# Shaping an antibody against a Cro/C1-type helix-turn-helix protein

The target is a Lactonifactor protein containing a Cro/C1-type helix-turn-helix DNA-binding domain.

Target sequence: MINPSAQELLHFFKYTMKLQGLSAVDTAALMGIEPQALCRLLSDTSLTFQQAVCIASALNCQIQVEDKREGGEKEFTCKSYSPFSK

Starting antibody Fv: VH: QVQLQESGPGLVKPSETLSLTCTVSGGSINTEYVNSTWIRQSPGKGLEWIGHITYEEETYYNPSLKSRLTISIDTSKTQFSLKLSSVTAADTAIYYCVRNDPIDHRAIWGQGTMVTVSS VL: DIQMTQSPSSLSASVGDRVTITCQASQDIGDDLNWYQQKPGKAPKLLIYDADKLQTGVPSRFSGSGSGTDFTFTISSLQPEDIATYFCQHPSLFSPAFGGGTKVEIK

The predicted pose of the binder on its target:
Amino acid sequence: MINPSAQELLHFFKYTMKLQGLSAVDTAALMGIEPQALCRLLSDTSLTFQQAVCIASALNCQIQVEDKREGGEKEFTCKSYSPFSK
Amino acid sequence: QVQLQESGPGLVKPSETLSLTCTVSGGSINTEYVNSTWIRQSPGKGLEWIGHITYEEETYYNPSLKSRLTISIDTSKTQFSLKLSSVTAADTAIYYCVRNDPIDHRAIWGQGTMVTVSS
Amino acid sequence: DIQMTQSPSSLSASVGDRVTITCQASQDIGDDLNWYQQKPGKAPKLLIYDADKLQTGVPSRFSGSGSGTDFTFTISSLQPEDIATYFCQHPSLFSPAFGGGTKVEIK
């Protein structure tokens, strides 16, 4: 059995930062943390779920959990920090 | 292929407003994640970021220019514009428009237009 | 604001020489650092992105290294067509910045 790793999530975060034109410094500022702290999180496959939600929120992304049972159209959006204002 | 062309007067008098337009051909200007950027280069010096406008029309300006600067977009004409008020000789430069497309790690640059501020 | 300090401002070298250019950021920018080449009368061309990644179609004699605040650009064997000004650049939505440039000439 093969499961997605934190490496895939961190790769998505880095990719999304590049798409949005956000440097690591920019993203750290949105999260209210030091740039060095974000750089460690982005290279560390043992980040906590709370840290993942905070990064996602800074990138205007949501983490969702979907119930895959039959009729599985139910989904739950994990509570997140408010995204950027447009 | 996407191409950019700067247009506007090459000579501007001190205290007046510098106005430039960048025309984008071969693509749209509101493509997702693509940013429209103005950069200038003084003769014999390095590059200076002026500002950009995002595909969502949010603007970000160089703080040293912000009080005199407006960047705008016209999606129907596939153009974005620069207005810099109260110019001085220090604003004499080659002005480039740039399309930043993050997917190919590409910035597509216009050819540049020389703007001279002189009385 | 992020400031990029680039050195040297100019250099002369012979064909075949190893050329090294440095940039220092005013704060830790991770690997968010690009290198551009600008030939006279032309717009800059991207050579290196993310500090050390070679852009498609760029000869392998060009390379970059570093992270944090200190970055290095290297031409392993200078060719006549490499006469240009080279710039480092910090890409950013909020505070992009360019180094002052390094003019490379053949002596």

The largely helical site centres on target Lys18 through Asp26 and extends to Leu30 and Gln36, mixing charged groups with hydrophobic leucines. Numbering is sequential along each chain.

All structures and binding changes here come from a computer model's assessment of predicted interfaces, not from measurement. Each variant builds on the current lead, the best design so far, and its replacements are carried forward only if it takes over.

## The loops around the site

What happens with phenylalanine in place of heavy-chain Tyr33 and, in the light chain, asparagine in place of Asp28, alanine in place of Asp50 and tyrosine in place of Phe94?

Prediction: Computed binding goes down sharply. Originally, these positions meet target Leu19, Gln36, Lys18 and the Leu22/Asp26/Leu30 patch, respectively. Alanine cannot keep the Lys18 salt bridge, a plausible cost, but the variant has no reliable structure and no replacement is isolated.

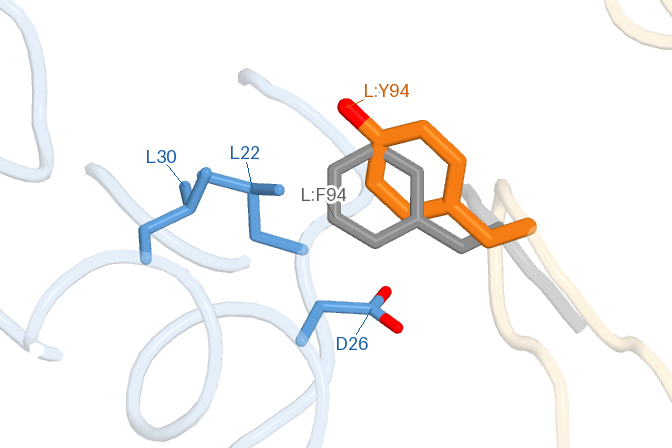
Tyrosine (orange) in place of light-chain Phe94 (gray), overlaid on the earlier pose, with target Leu22, Asp26 and Leu30 (blue). Here and below, any dashes link polar atoms that lie close in one sampled model; some don't hold up in repeat predictions, and the text doesn't count them.

What about phenylalanine in place of heavy-chain Asn35?

Prediction: The replacement is predicted to be damaging. This CDR-H1 asparagine has no steady target contact, and the variant cannot be placed confidently, so contacts do not explain the loss.

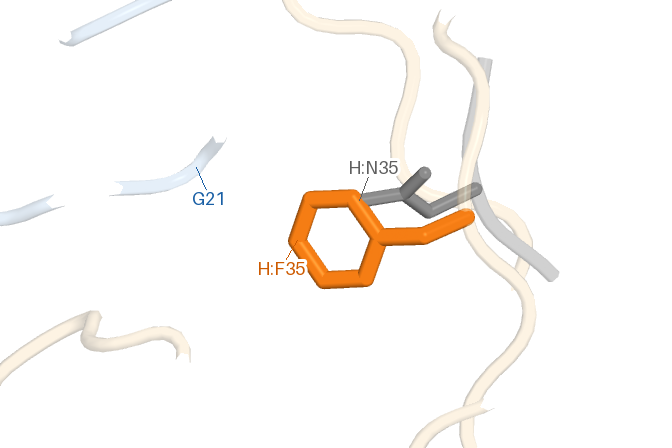
Phenylalanine in place of heavy-chain Asn35, with target Gly21.

## The CDR-L1 edge and neighbouring CDR-L3

How does leucine in place of light-chain Ile29 fare?

Prediction: Computed binding goes up, and this variant becomes the current lead. Isoleucine grazes target Val25, while leucine also brushes Cys39. So faint a difference explains little, though the altered branching may help the loop settle.

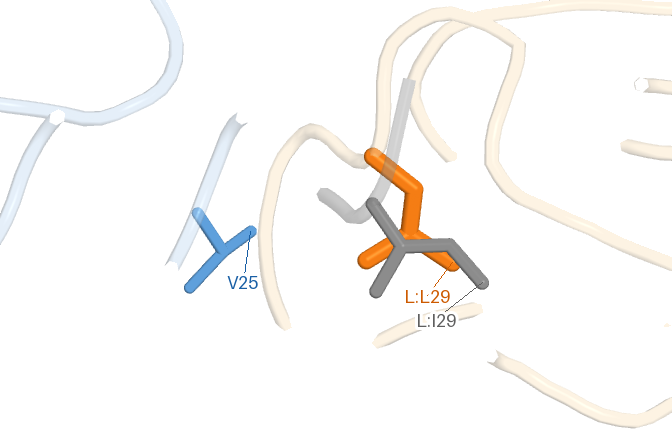
Leucine in place of light-chain Ile29, with target Val25.

What follows from phenylalanine in place of light-chain Gly30 and tyrosine in place of light-chain His90?

Prediction: The pair is predicted to be tolerated, with binding about unchanged, and is not kept. Glycine only skims target Cys39, whereas phenylalanine rests against Ala24, Pro35, Gln36 and Cys39. Tyrosine hydrogen-bonds to target Ser23, which histidine merely grazes. Added contact need not improve computed binding.

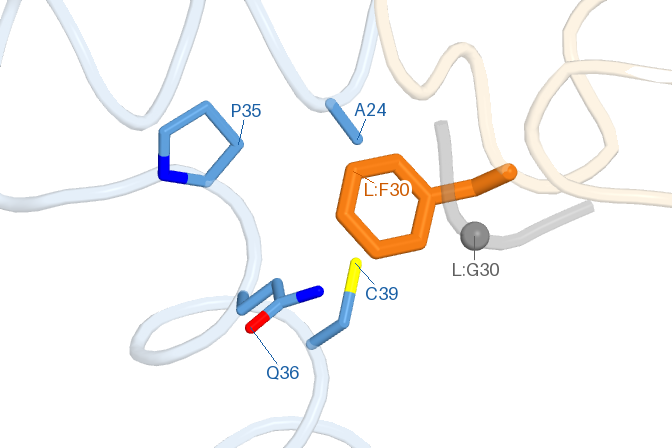
Phenylalanine in place of light-chain Gly30, with target Ala24, Pro35, Gln36 and Cys39.

What is the effect of leucine in place of light-chain Asp28 and tyrosine in place of light-chain Leu93?

Prediction: They are expected to reduce affinity greatly. Asp28 lies against target Gln36, while Leu93 meets target Leu22 and hydrogen-bonds through its backbone to Gly21 and Asp26. A bulky ring might disturb that close approach, though no dependable structure shows it.

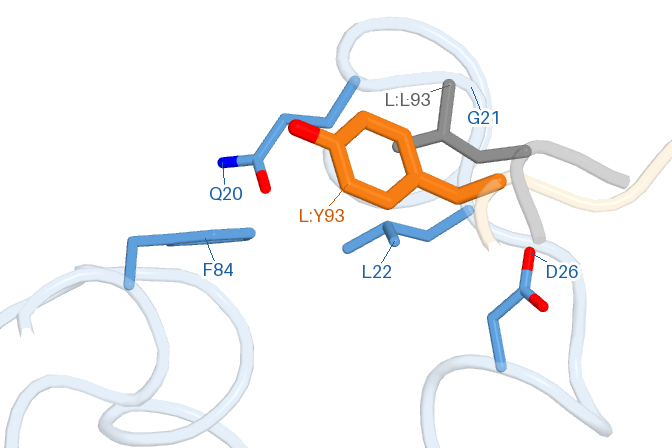
Tyrosine in place of light-chain Leu93, with target Gln20, Gly21, Leu22, Asp26 and Phe84.

## CDR-L3 and the heavy-chain loops

What comes of methionine in place of heavy-chain Ile103 with, in the light chain, valine in place of Leu29, phenylalanine in place of Leu93 and proline in place of Phe94?

Prediction: The set is predicted to be severely damaging. In the current lead, Ile103 and Leu29 only brush the target, but Leu93 and Phe94 both engage target Leu22 and Asp26. Proline removes an aromatic ring and constrains the backbone, possibly distorting CDR-L3; the new arrangement is uncertain.

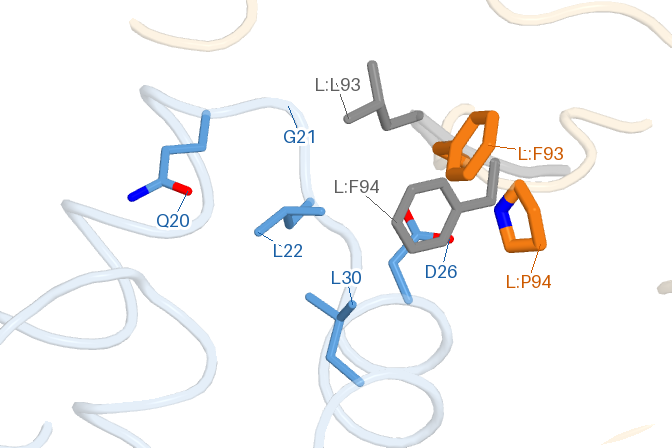
Phenylalanine and proline in place of light-chain Leu93 and Phe94, overlaid on the earlier pose, with target Gly21, Leu22, Asp26 and Leu30.

How about alanine in place of heavy-chain Pro102 plus, in the light chain, leucine in place of His90, threonine in place of Pro91 and serine in place of Leu93?

Prediction: Computed binding goes down steeply. Beforehand, Pro102 and Leu93 cover target Leu19 and Leu22, respectively, while His90 and Pro91 graze target Ser23. Losing prolines could loosen both CDR3 loops, and serine offers less hydrophobic surface, but no trustworthy complex emerges to check either idea.

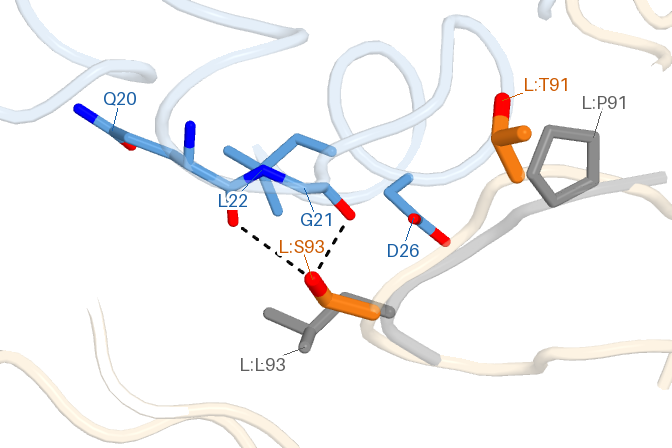
Serine and threonine in place of light-chain Leu93 and Pro91, with target Gln20, Gly21, Leu22 and Asp26.

What happens with phenylalanine in place of heavy-chain Asn35 and lysine in place of light-chain Leu93?

Prediction: The pair is expected to enhance affinity and joins the current lead. Phenylalanine lightly touches target Gln20 and Gly21, where asparagine has no steady contact. Lysine preserves leucine's backbone hydrogen bonds and its packing against target Leu22, presumably using its hydrocarbon stem. Since Phe35 alone is unfavourable in the starting design, the gain may come from lysine or from the combination, including light-chain Leu29.

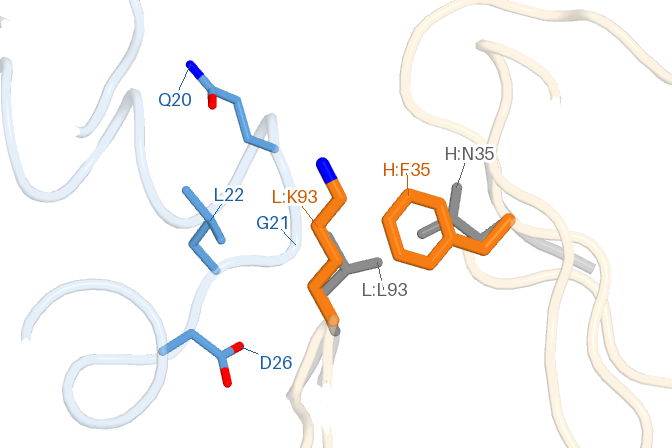
Lysine in place of light-chain Leu93 and phenylalanine in place of heavy-chain Asn35, with target Gln20, Gly21, Leu22 and Asp26.

What results from leucine in place of light-chain Lys93 with, in the heavy chain, glycine in place of Glu57, serine in place of Glu58 and glutamate in place of Asp104?

Prediction: This variant is predicted to be highly damaging. None of these heavy-chain residues steadily contacts the target in the current lead, and the variant's placement is unclear. The result fits heavy-chain Phe35 pairing poorly with light-chain Leu93, although altered heavy-chain loops could also be responsible.

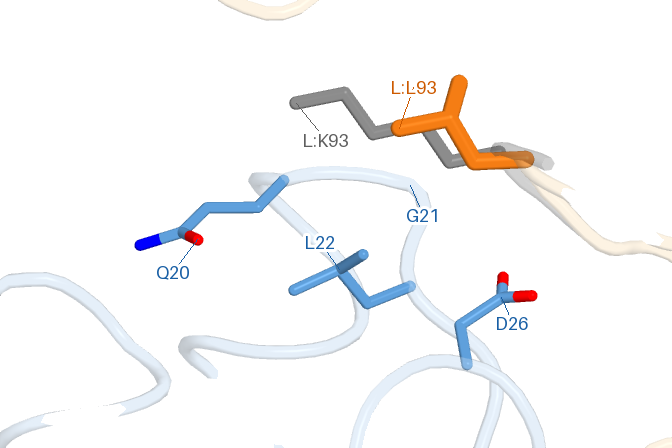
Leucine in place of light-chain Lys93, with target Gln20, Gly21, Leu22 and Asp26.

## Around target Asp26 and Lys18

How do asparagine in place of light-chain Asp28 and glutamine in place of light-chain Ser92 fare?

Prediction: They are expected to reduce affinity substantially. Asp28 sits against target Gln36, and Ser92 hydrogen-bonds to target Asp26. Glutamine may be too long for that bond, or the lost charge may matter; the new contacts are unresolved.

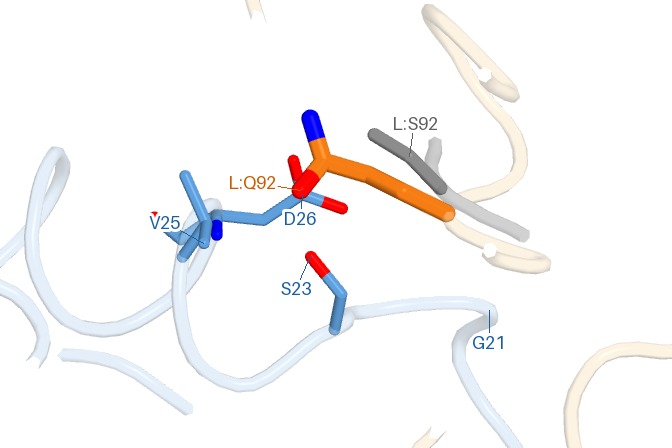
Glutamine in place of light-chain Ser92, overlaid on the earlier pose, with target Gly21, Ser23, Val25 and Asp26.

What about phenylalanine in place of heavy-chain Tyr33 and leucine in place of light-chain Phe94?

Prediction: Computed binding goes down a long way. Phe33 retains tyrosine's contacts with target Leu19 and Gln20. Leu94 still meets target Leu22 and Asp26 but loses Leu30. New hydrogen bonds, from its backbone to Asp26 and from light-chain His90 to target Ser23, do not compensate. Reaching Leu30 seems important, although the missing tyrosine hydroxyl could contribute.

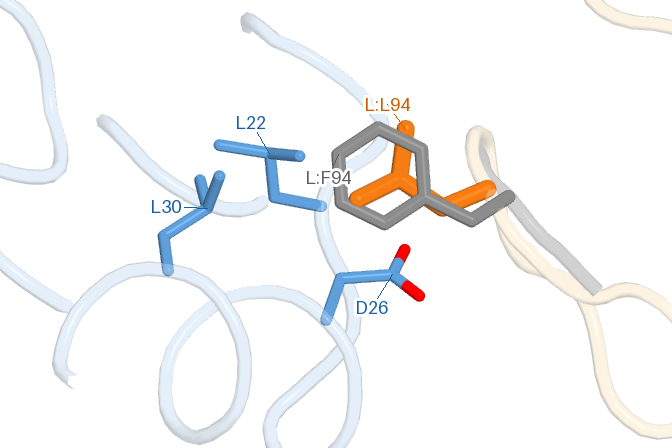
Leucine in place of light-chain Phe94, with target Leu22, Asp26 and Leu30.

What follows from asparagine in place of light-chain Asp50 and isoleucine in place of light-chain Phe94?

Prediction: Together they are predicted to be very damaging. Neutral asparagine cannot form the salt bridge to target Lys18, and isoleucine may not span target Leu22 and Leu30 as the ring does. Without a credible bound structure, both explanations remain inferences.

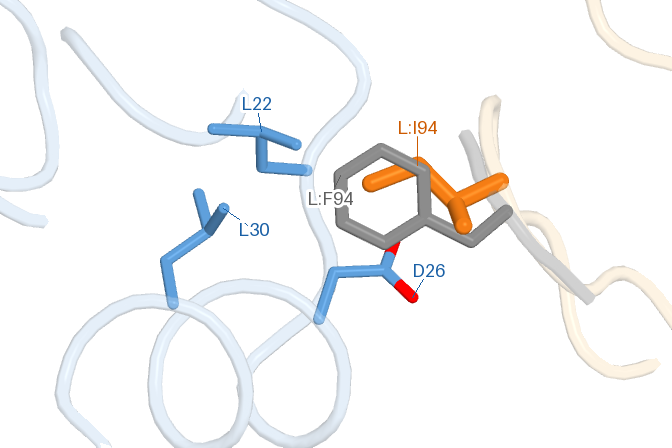
Isoleucine in place of light-chain Phe94, with target Leu22, Asp26 and Leu30.

What is the effect of glycine in place of light-chain Asp50 and leucine in place of light-chain Pro91?

Prediction: Computed binding goes down heavily, leaving no well-defined complex. Glycine removes the CDR-L2 charge that pairs with target Lys18. Pro91 scarcely reaches target Ser23 but may hold CDR-L3 in shape.

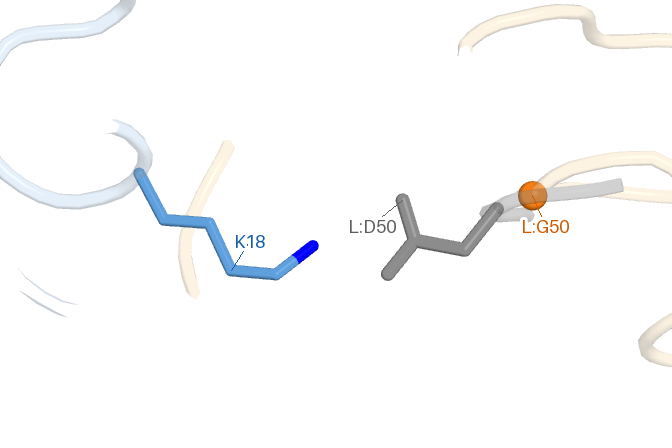
Glycine in place of light-chain Asp50, with target Lys18.

## Across the light-chain face and CDR-H3

What happens when the light chain carries proline in place of Leu29, tyrosine in place of Lys93, tryptophan in place of Phe94 and alanine in place of Ser95?

Prediction: The combination is expected to reduce affinity drastically. Leu29 and Ser95 only skim target Val25 and Asp26, respectively, whereas Lys93 and Phe94 fit against target Leu22 and Asp26. Larger rings may crowd that patch and proline may bend CDR-L1, but the variant cannot be positioned reliably.

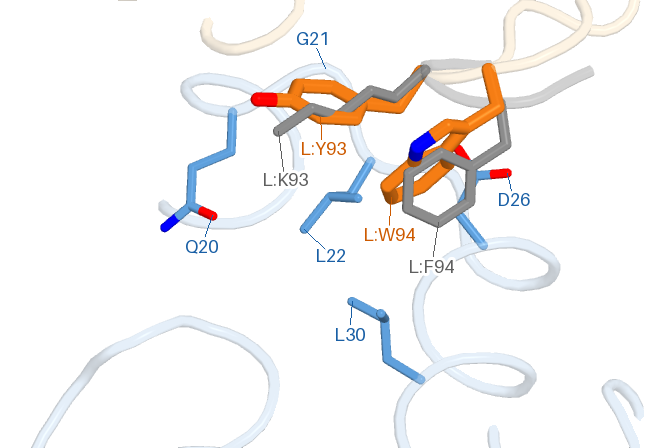
Tyrosine and tryptophan in place of light-chain Lys93 and Phe94, overlaid on the earlier pose, with target Gly21, Leu22, Asp26 and Leu30.

What comes of asparagine in place of heavy-chain His105 with, in the light chain, phenylalanine in place of Gly30, threonine in place of Lys53 and valine in place of Pro96?

Prediction: The set is predicted to be advantageous and is carried forward. Asn105 hydrogen-bonds to target Lys18, where histidine has no steady contact. Phe30 turns glycine's glancing touch on target Cys39 into packing against Lys14, Cys39 and Leu42, whose nonpolar portions suit a ring. Light-chain positions 53 and 96 lack steady contacts before and after. Elsewhere, light-chain Asp28 gains contact with target Cys39, and light-chain His90 hydrogen-bonds to target Ser23. No replacement earns sole credit, particularly as Phe30 brings no gain in its earlier pairing with Tyr90.

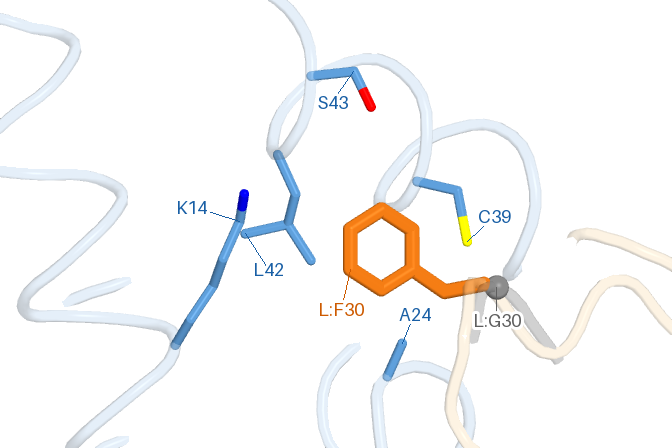
Phenylalanine in place of light-chain Gly30, with target Lys14, Ala24, Cys39, Leu42 and Ser43.

## The whole interface

That variant is the best overall, with computed binding far above the start and a moderately confident predicted interface. It carries heavy-chain Phe35 and Asn105 and light-chain Leu29, Phe30, Thr53, Lys93 and Val96.

Final design: VH: QVQLQESGPGLVKPSETLSLTCTVSGGSINTEYVFSTWIRQSPGKGLEWIGHITYEEETYYNPSLKSRLTISIDTSKTQFSLKLSSVTAADTAIYYCVRNDPIDNRAIWGQGTMVTVSS VL: DIQMTQSPSSLSASVGDRVTITCQASQDLFDDLNWYQQKPGKAPKLLIYDADTLQTGVPSRFSGSGSGTDFTFTISSLQPEDIATYFCQHPSKFSVAFGGGTKVEIK

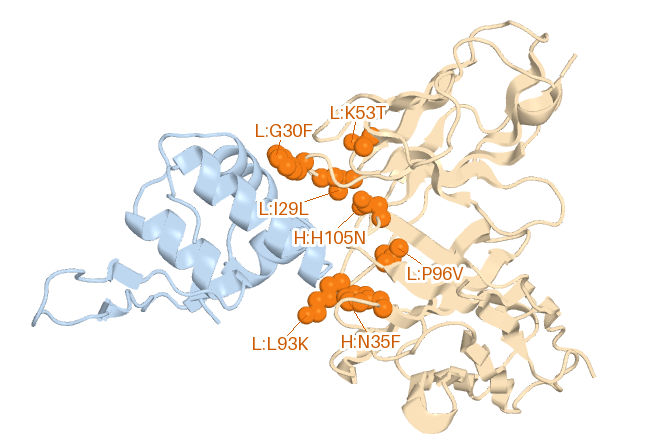
The final complex, with the target pale blue, the binder pale orange and side chains differing from the start as orange spheres.

The predictions favor an interface carried mainly by the light chain: phenylalanine at 94 spanning target Leu22 and Leu30, a small hydrogen-bonding serine at 92 facing Asp26, and an acidic residue at 50 opposite Lys18. Light-chain Lys93 and Asp32 hydrogen-bond to the target backbone, while Leu29 and aromatic Phe30 suit the edge near target Val25 and Cys39. On the heavy chain, the Tyr33 and Pro102 rings cover target Leu19, polar Asn105 meets target Lys18, and Phe35 is favored only in designs with light-chain Lys93.

The predictions argue against neutralizing light-chain Asp50, replacing Asp28 or Phe94, lengthening Ser92 or putting an aromatic residue at light-chain 93. These cautions all come from combined replacements, so each individual cost remains uncertain.